# Antibody Fv variants against flagellar protein FliT

The target was flagellar protein FliT from Eubacteriales: MVSCDGILELLKEAASKRIEQILLAEWREKKDFYQREGQRRDELLGRLNDVEKQLFEEYMETILEGNNEKELAIYQNGFLDGIYAAKTIQNMKKN

The starting Fv, numbered sequentially along each chain, was: VH: QVQLVQSGAEVKKPGASVKVSCKAFGTIFTYYYMHWVRQAPGQGLEWVGWINPYYGVTRYAQKFQGRVTMTRDTSISTAYMELSRLRSDDTAVYYCARDSRLYSNQWDSWGQGTMVTVSS VL: DIQMTQSPSSVSASVGDRVTIACQASQYDDYDYNWYQQRPGKAPQLLIYAASHLASGVPSRFSGSGSGTDFTLTINSLQPEDFATYYCQQFDPEPITFGGGTKLEIK

Folding the sequences together gives this model.
Amino acid sequence: MVSCDGILELLKEAASKRIEQILLAEWREKKDFYQREGQRRDELLGRLNDVEKQLFEEYMETILEGNNEKELAIYQNGFLDGIYAAKTIQNMKKN
Amino acid sequence: QVQLVQSGAEVKKPGASVKVSCKAFGTIFTYYYMHWVRQAPGQGLEWVGWINPYYGVTRYAQKFQGRVTMTRDTSISTAYMELSRLRSDDTAVYYCARDSRLYSNQWDSWGQGTMVTVSS
Amino acid sequence: DIQMTQSPSSVSASVGDRVTIACQASQYDDYDYNWYQQRPGKAPQLLIYAASHLASGVPSRFSGSGSGTDFTLTINSLQPEDFATYYCQQFDPEPITFGGGTKLEIK
């Protein structure tokens, strides 16, 4: 749907796709880091009892949820900053 | 702990559509990719696609492009896979599986499977 | 697309035996592969990730090795609960593909 009221939804969809591309590229670029991170988490979990495991996983999942919100906020502000930077440069040339 | 509960078995006629649900418990639904995999009777595993539940972004295997739609409802921690224009060779058990993004492609939790039978 | 060739397609073995299952990718993709165990009538379960790392709760008799296009799963002292079908998996690039499976049966 591409009405005037739908432009915000299209921008959100485009941002979501772009964020996903960026995240997947970073994951592929830093394969060894993410494999080490997973290994260390698995080692820790292997030493915990069932209650401790559940508490740790709930804590980690809450942190990861917050990360998704940060990703979106960082992208949106970076996009706006880029627009302002380009406009500023363009206005300087008009002098 | 983490549990993925899928909707019940479906019997469909050729040409119909089916929508399978996968509800997540004991996890923050939106962070982990959800994959869909199918297994025809007596056969191996075949990847259908994934959805990122936070962003709603999807990827489908080319063989299912145009026939599959993956969606989610984050308010009830549920992923959906809809397959249209069903054929008899779509008869399979359909699994959802959580991808632990944090641990680099570990599919560490699977649903119990949903049998979809397509017959005349 | 990457084709995953598993061999053998089935193995007959006794409790206590050492079993090795091979998985070969049709091309190199920079990633190490995963292994899954599927018991009859059950969903698959993650067994090994990144070629050689045991998933949580997996007994130490399981081991994985390999790199590039050639990977192996080894069970060093077969137990009754190990009779199942085993699948290797590549996950990038898409489409994600699985080996054809190796059915491990009791002799």

Every effect reported here rests on a calculated assessment of a predicted interface, so neither structures nor outcomes were measured.

## 1. VH T27Y

VH Thr27, in CDR-H1, only grazed target Glu61. With tyrosine in its place, predicted affinity was essentially unchanged, and the starting design remained the reference. The ring also just brushed Glu61, so its extra bulk apparently went unused.

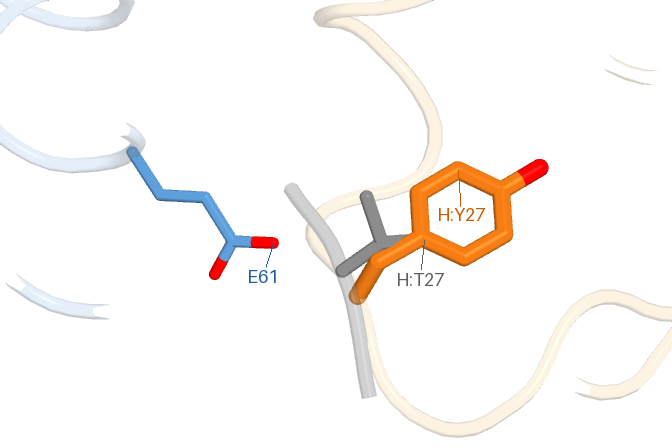
VH T27Y beside target Glu61, with the old side chain gray, the new one orange and the target blue. Only one of the repeated predictions is pictured each time, with dashes for its possible hydrogen bonds; some don't hold up in repeat predictions, and the text doesn't count them.

## 2. VH Y31S/Y103F

VH Tyr31 lay against target Leu64 and Asn68, while VH Tyr103, in CDR-H3, scarcely reached target Arg41. The calculation strongly favored this mutant, which became the reference.

VH Ser31 kept the Leu64 contact and hydrogen-bonded to the backbone of target Glu61, and VH Phe103 rested on target Glu37. Nearby, the VH Thr30 backbone bonded to target Asn68 and VH Tyr54 met target Glu69. A smaller residue at VH 31 may have let the loop settle against the helix, though neither edit was tested alone.

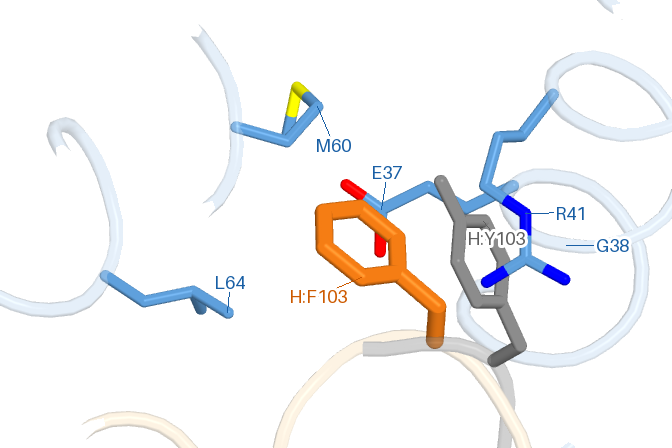
VH Y103F among target Glu37, Arg41, Met60 and Leu64.

## 3. VH Y32K/F103V

The rings of VH Tyr32 and VH Phe103 leaned on target Glu61 and Glu37, respectively. Replacing both gave a much lower predicted affinity. No reliable pose emerged, so I could only infer that a positive charge near Glu61 did not compensate for the lost aromatic surface.

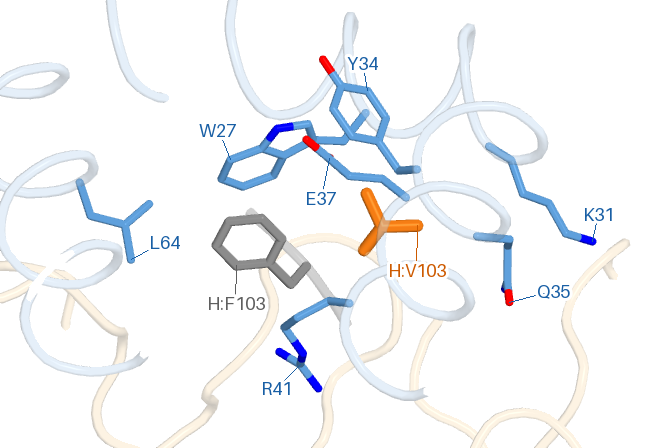
VH F103V laid onto the reference pose, near target Tyr34, Glu37, Arg41 and Leu64.

## 4. VH Y55V

VH Tyr55, in CDR-H2, covered target Ser16 and Ile19 and hydrogen-bonded to target Glu71 and the Asn68 backbone. The valine mutant was expected to be a far weaker binder, and its placement was uncertain. Valine probably lacked both the reach and the hydroxyl needed to bridge these two helical stretches.

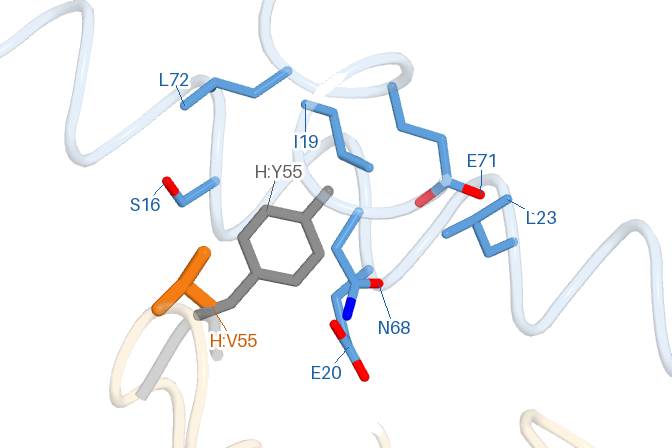
VH Y55V with target Ser16, Ile19, Asn68 and Glu71.

## 5. VH R101N / VL D30G

VH Arg101, in CDR-H3, made a hydrogen bond to target Asn68 and a salt bridge to target Glu71; VL Asp30, in CDR-L1, skimmed target Lys31. The calculation had no real preference, and the reference stood.

VH Asn101 only brushed target Arg41, but the VL Gly30 backbone bonded to target Gln35 and VH Tyr32 reached target Leu64. Either these gains offset the losses, or the arginine's contacts had contributed little.

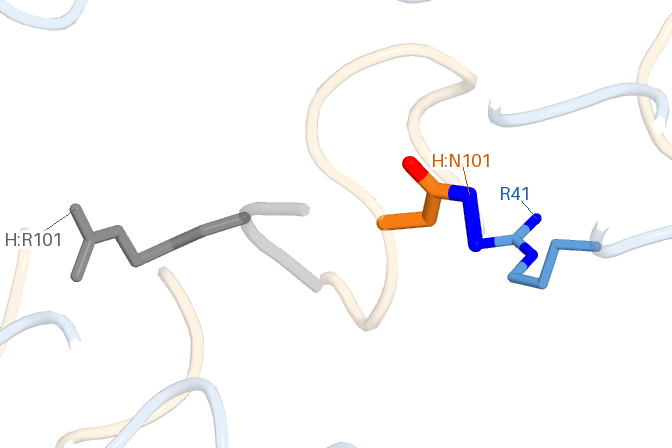
VH R101N near target Arg41, with the old binder laid onto the new pose.

## 6. VH S31N/Y54S

VH Ser31 touched target Leu64 and bonded to the Glu61 backbone. VH Tyr54, in CDR-H2, lay across target Asn68 and Glu69, hydrogen-bonding to the latter. This mutant underperformed badly in silico and gave no dependable pose. Losing the ring was a plausible cause, although the pair alone could not separate the edits.

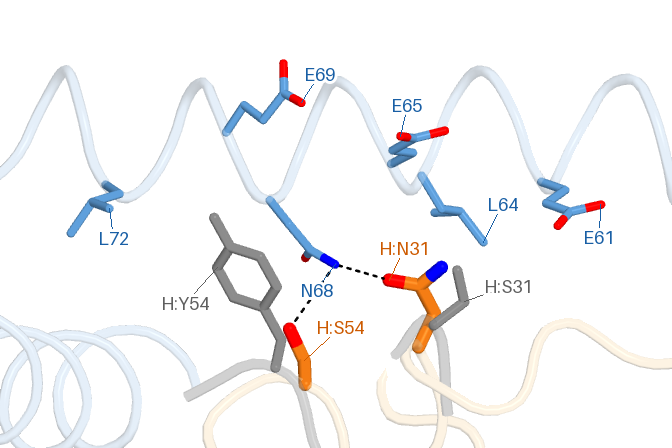
VH S31N/Y54S along target Glu61, Leu64, Asn68 and Glu69.

## 7. VH N52Y/F103N

VH Asn52, in CDR-H2, sat against target Glu20 and hydrogen-bonded to it, while VH Phe103 contacted target Glu37. Predicted affinity fell steeply.

VH Tyr52 engaged target Asn68 instead, VH Asn103 bonded to target Arg41, and VH Arg101 paired with Glu20. Meanwhile, VH Thr30 and Ser31 lost their hydrogen bonds and VH Tyr54 its packing against target Glu69. I suspected that the bulky tyrosine had unsettled its neighbors, at a cost the new polar contacts could not repay.

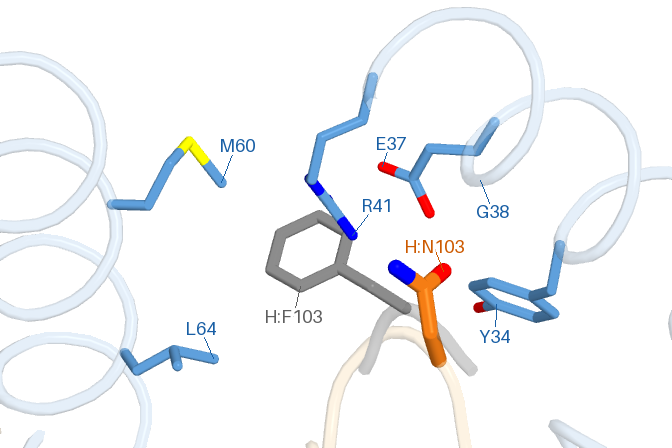
VH F103N among target Tyr34, Glu37, Arg41 and Leu64.

## 8. VH Y55W/S100R

VH Tyr55 linked target Ser16 and Ile19 to Asn68 and Glu71, whereas VH Ser100, in CDR-H3, had no consistent partner. The pair was heavily disfavored by the calculation, with no trustworthy pose to inspect. Tryptophan may have fitted the tyrosine site poorly, or the added arginine may have been repelled by target Arg41.

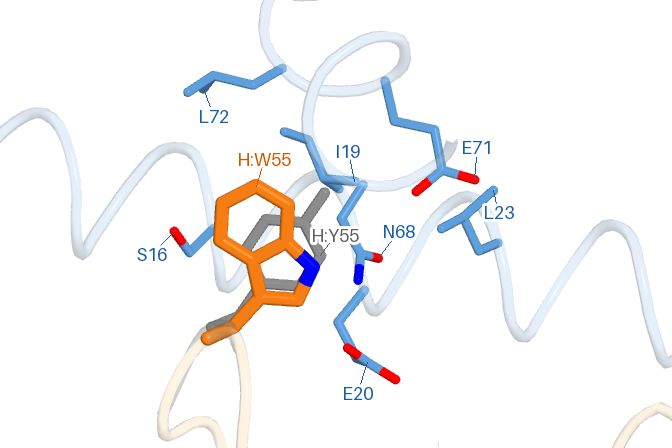
VH Y55W with target Ser16, Ile19, Glu71 and Leu72.

## 9. VH Y33M/V57E

VH Tyr33, in CDR-H1, hydrogen-bonded to target Glu20, and VH Val57, in CDR-H2, nestled against target Ser16, Lys17 and Glu20. The result was expected to be a much weaker binder.

VH Met33 hardly reached Glu20, and VH Glu57 retained only that acidic neighbor, although the VH Leu102 backbone gained a bond to target Arg41. Removing a donor and adding a negative charge beside the same carboxylate could both have hurt.

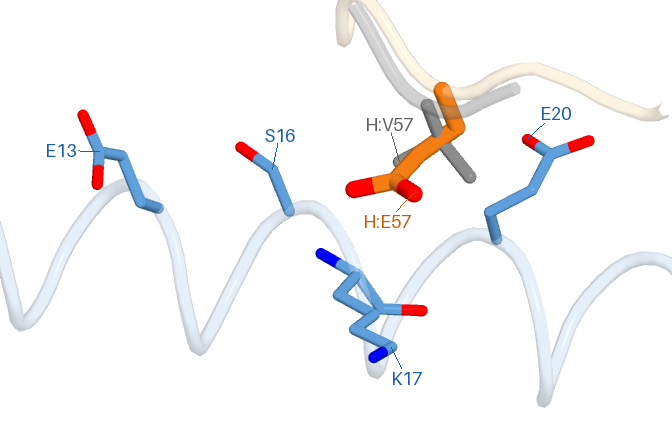
VH V57E beside target Glu13, Ser16, Lys17 and Glu20.

## 10. VH S31M/Y54G

VH Ser31 contacted target Leu64 and the Glu61 backbone, and VH Tyr54 covered target Asn68 and Glu69. Predicted affinity was far lower for the mutant, which could not be placed reliably. As in mutant 6, the ring at VH 54 was gone, suggesting a shared cause, but VH 31 had changed both times too.

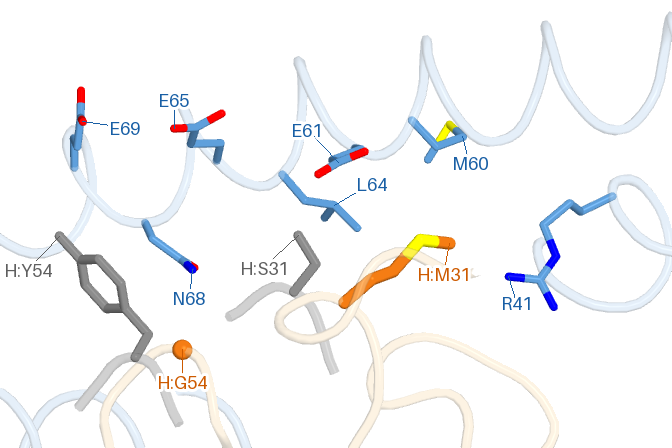
VH S31M/Y54G near target Glu61, Leu64, Asn68 and Glu69.

## 11. VH I28Y/S100Y

VH Ile28, in CDR-H1, lay on target Glu61 and Glu65 and bonded to Glu61 through its backbone; VH Ser100 made no lasting contact. The mutant roughly matched the reference in silico and was not kept.

The pose shifted, with VH Tyr28 against Glu61 and VH Tyr100 against target Arg41. VH Tyr32 left Glu61 to bond with target Arg41 and Glu57, while VH Thr30 and Ser31 lost their hydrogen bonds. It looked like an even trade.

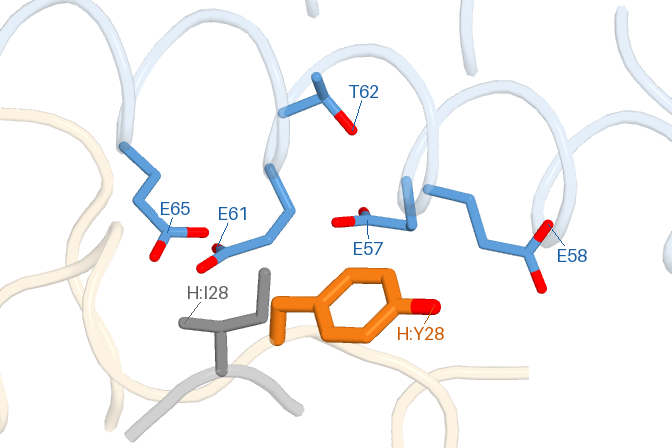
VH I28Y with target Glu57, Glu61, Thr62 and Glu65.

## 12. VL Y31F

VL Tyr31, in CDR-L1, rested on target Lys31. Removing its hydroxyl left predicted affinity about level, so the reference stayed. VL Phe31 contacted target Trp27 as well as Lys31, suggesting that the ring was sufficient here.

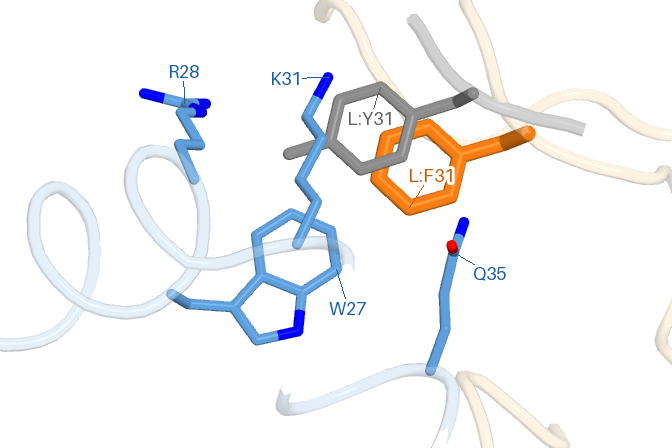
VL Y31F beside target Trp27, Arg28, Lys31 and Gln35.

## 13. VH Y54W

VH Tyr54 spanned target Asn68 and Glu69, with a hydrogen bond to Glu69. Tryptophan was neither favored nor disfavored by the calculation and was not carried forward. It covered the same residues and bonded to the Asn68 backbone instead. A broad aromatic face seemed to matter more than the particular hydrogen bond.

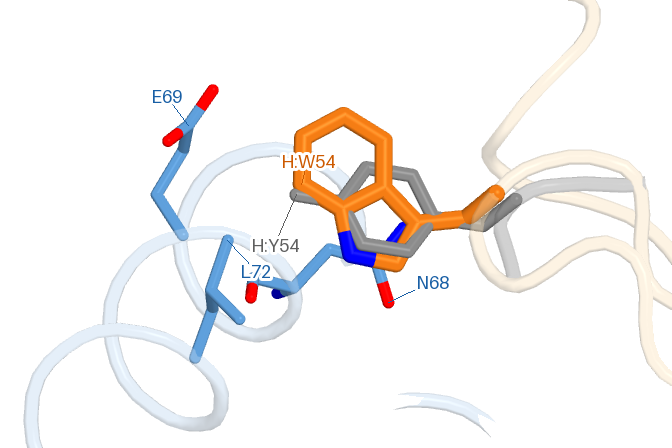
VH Y54W with target Asn68, Glu69 and Leu72.

## 14. VH F103Y / VL A55K

VH Phe103 lay against target Glu37, while VL Ala55, in CDR-L2, had no regular contact. This mutant outperformed the reference in silico and replaced it.

VL Lys55 formed a salt bridge with target Asp42, whereas the restored VH Tyr103 merely grazed target Tyr34. VH Tyr32 bonded to target Arg41, and VH Gln106 to the target Gly38 backbone. Against that, VH Arg98 approached the like-charged Arg41, VH Ile28 left target Glu65, and VH Thr30 lost its bond to target Asn68. The new charge pair was the likeliest explanation, though it was never isolated.

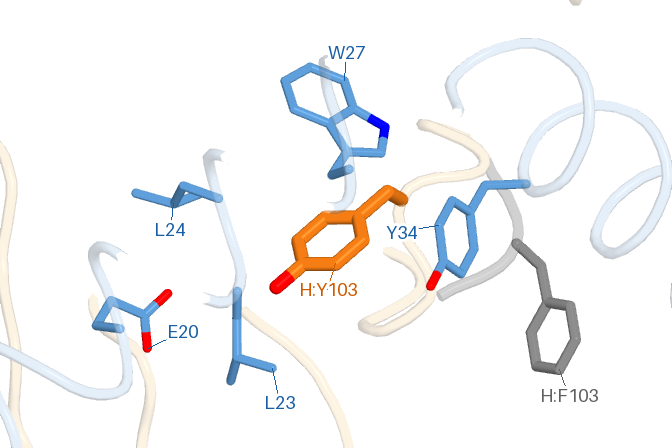
VH F103Y near target Leu24, Trp27 and Tyr34, with the old binder laid onto the new pose.

## 15. VH S31N

In the new reference, VH Ser31 simply leaned on target Leu64. The asparagine mutant was expected to be a stronger binder and became the reference.

VH Asn31 kept Leu64 and hydrogen-bonded to the target Glu61 side chain and the backbone of Glu61 and Glu65. VH Ile28 regained Glu65, and VH Tyr32 switched its bond from target Arg41 to Glu61. The VH Gln106 bond disappeared, as did a salt bridge from VH Asp108 to Arg41. The amide probably reached partners that serine could not, which also pointed to VH Y54S as the trouble in mutant 6.

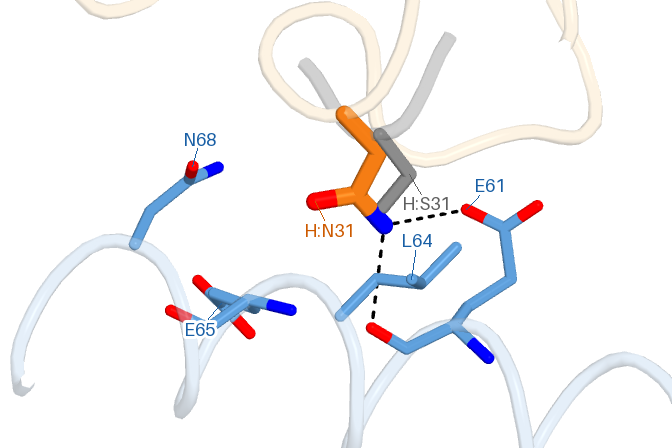
VH S31N beside target Glu61, Leu64, Glu65 and Asn68.

## 16. VH L102Y

VH Leu102, in CDR-H3, sat against target Tyr34. Predicted affinity hardly moved, and leucine was retained. VH Tyr102 met the same residue, and the VL Asp30 backbone gained a bond to target Lys31. Either side chain apparently supplied enough nonpolar surface.

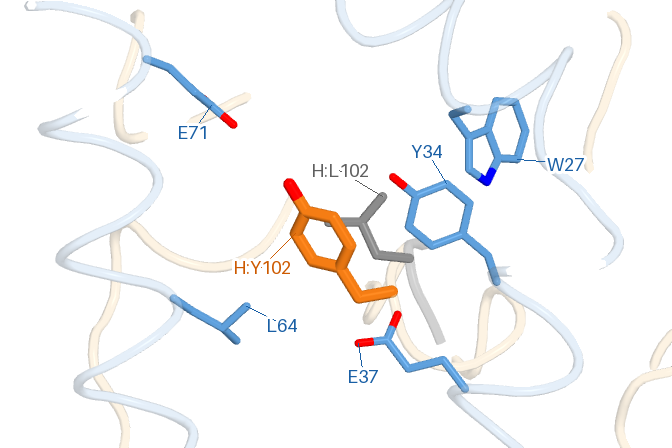
VH L102Y among target Trp27, Tyr34 and Glu37.

## The final design and what FliT wants from a binder

The best design was mutant 15, which differed from the start by VH Y31N / VL A55K and had a far higher predicted affinity and a confidently modelled interface: VH: QVQLVQSGAEVKKPGASVKVSCKAFGTIFTNYYMHWVRQAPGQGLEWVGWINPYYGVTRYAQKFQGRVTMTRDTSISTAYMELSRLRSDDTAVYYCARDSRLYSNQWDSWGQGTMVTVSS VL: DIQMTQSPSSVSASVGDRVTIACQASQYDDYDYNWYQQRPGKAPQLLIYAASHLKSGVPSRFSGSGSGTDFTLTINSLQPEDFATYYCQQFDPEPITFGGGTKLEIK

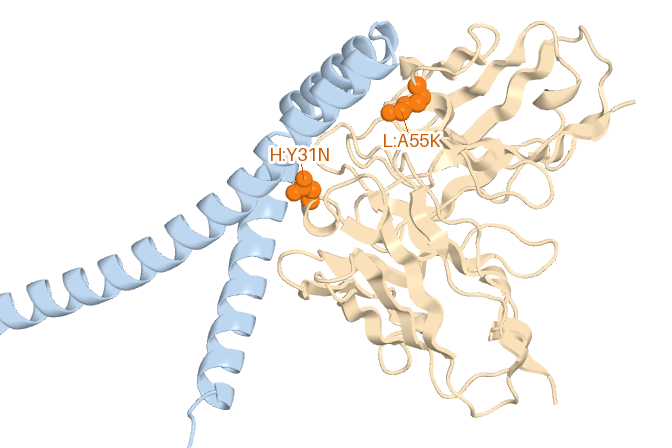
The whole final complex, with the target pale blue, the binder pale orange and the side chains of VH Y31N / VL A55K as orange spheres.

The predictions favored hydrogen-bond donors and aromatic faces along the target's acidic helices. VH Tyr33 and Asn52 bonded to target Glu20, with VH Trp50 and Val57 alongside. Around target Glu61 and Leu64, the preference was for a compact polar residue at VH 31, best of all asparagine, beside VH Tyr32. VH 54 accepted tyrosine or tryptophan over target Asn68, while only tyrosine, of the residues tried, served at VH 55.

VL Tyr31, Phe91 and Asp92 surrounded target Trp27, with phenylalanine equally acceptable at VL 31. The favored design also paired VL Lys55 with target Asp42 and the unedited VL Asp92 with target Arg28.

Larger rings at VH 27, 28, 100 and 102 brought no predicted gain. The calculation most clearly disfavored shrinking VH 55. On the evidence of paired edits, it also argued against stripping the rings from VH 32, 33, 54 or 103, enlarging VH 52, or placing an acid beside target Glu20.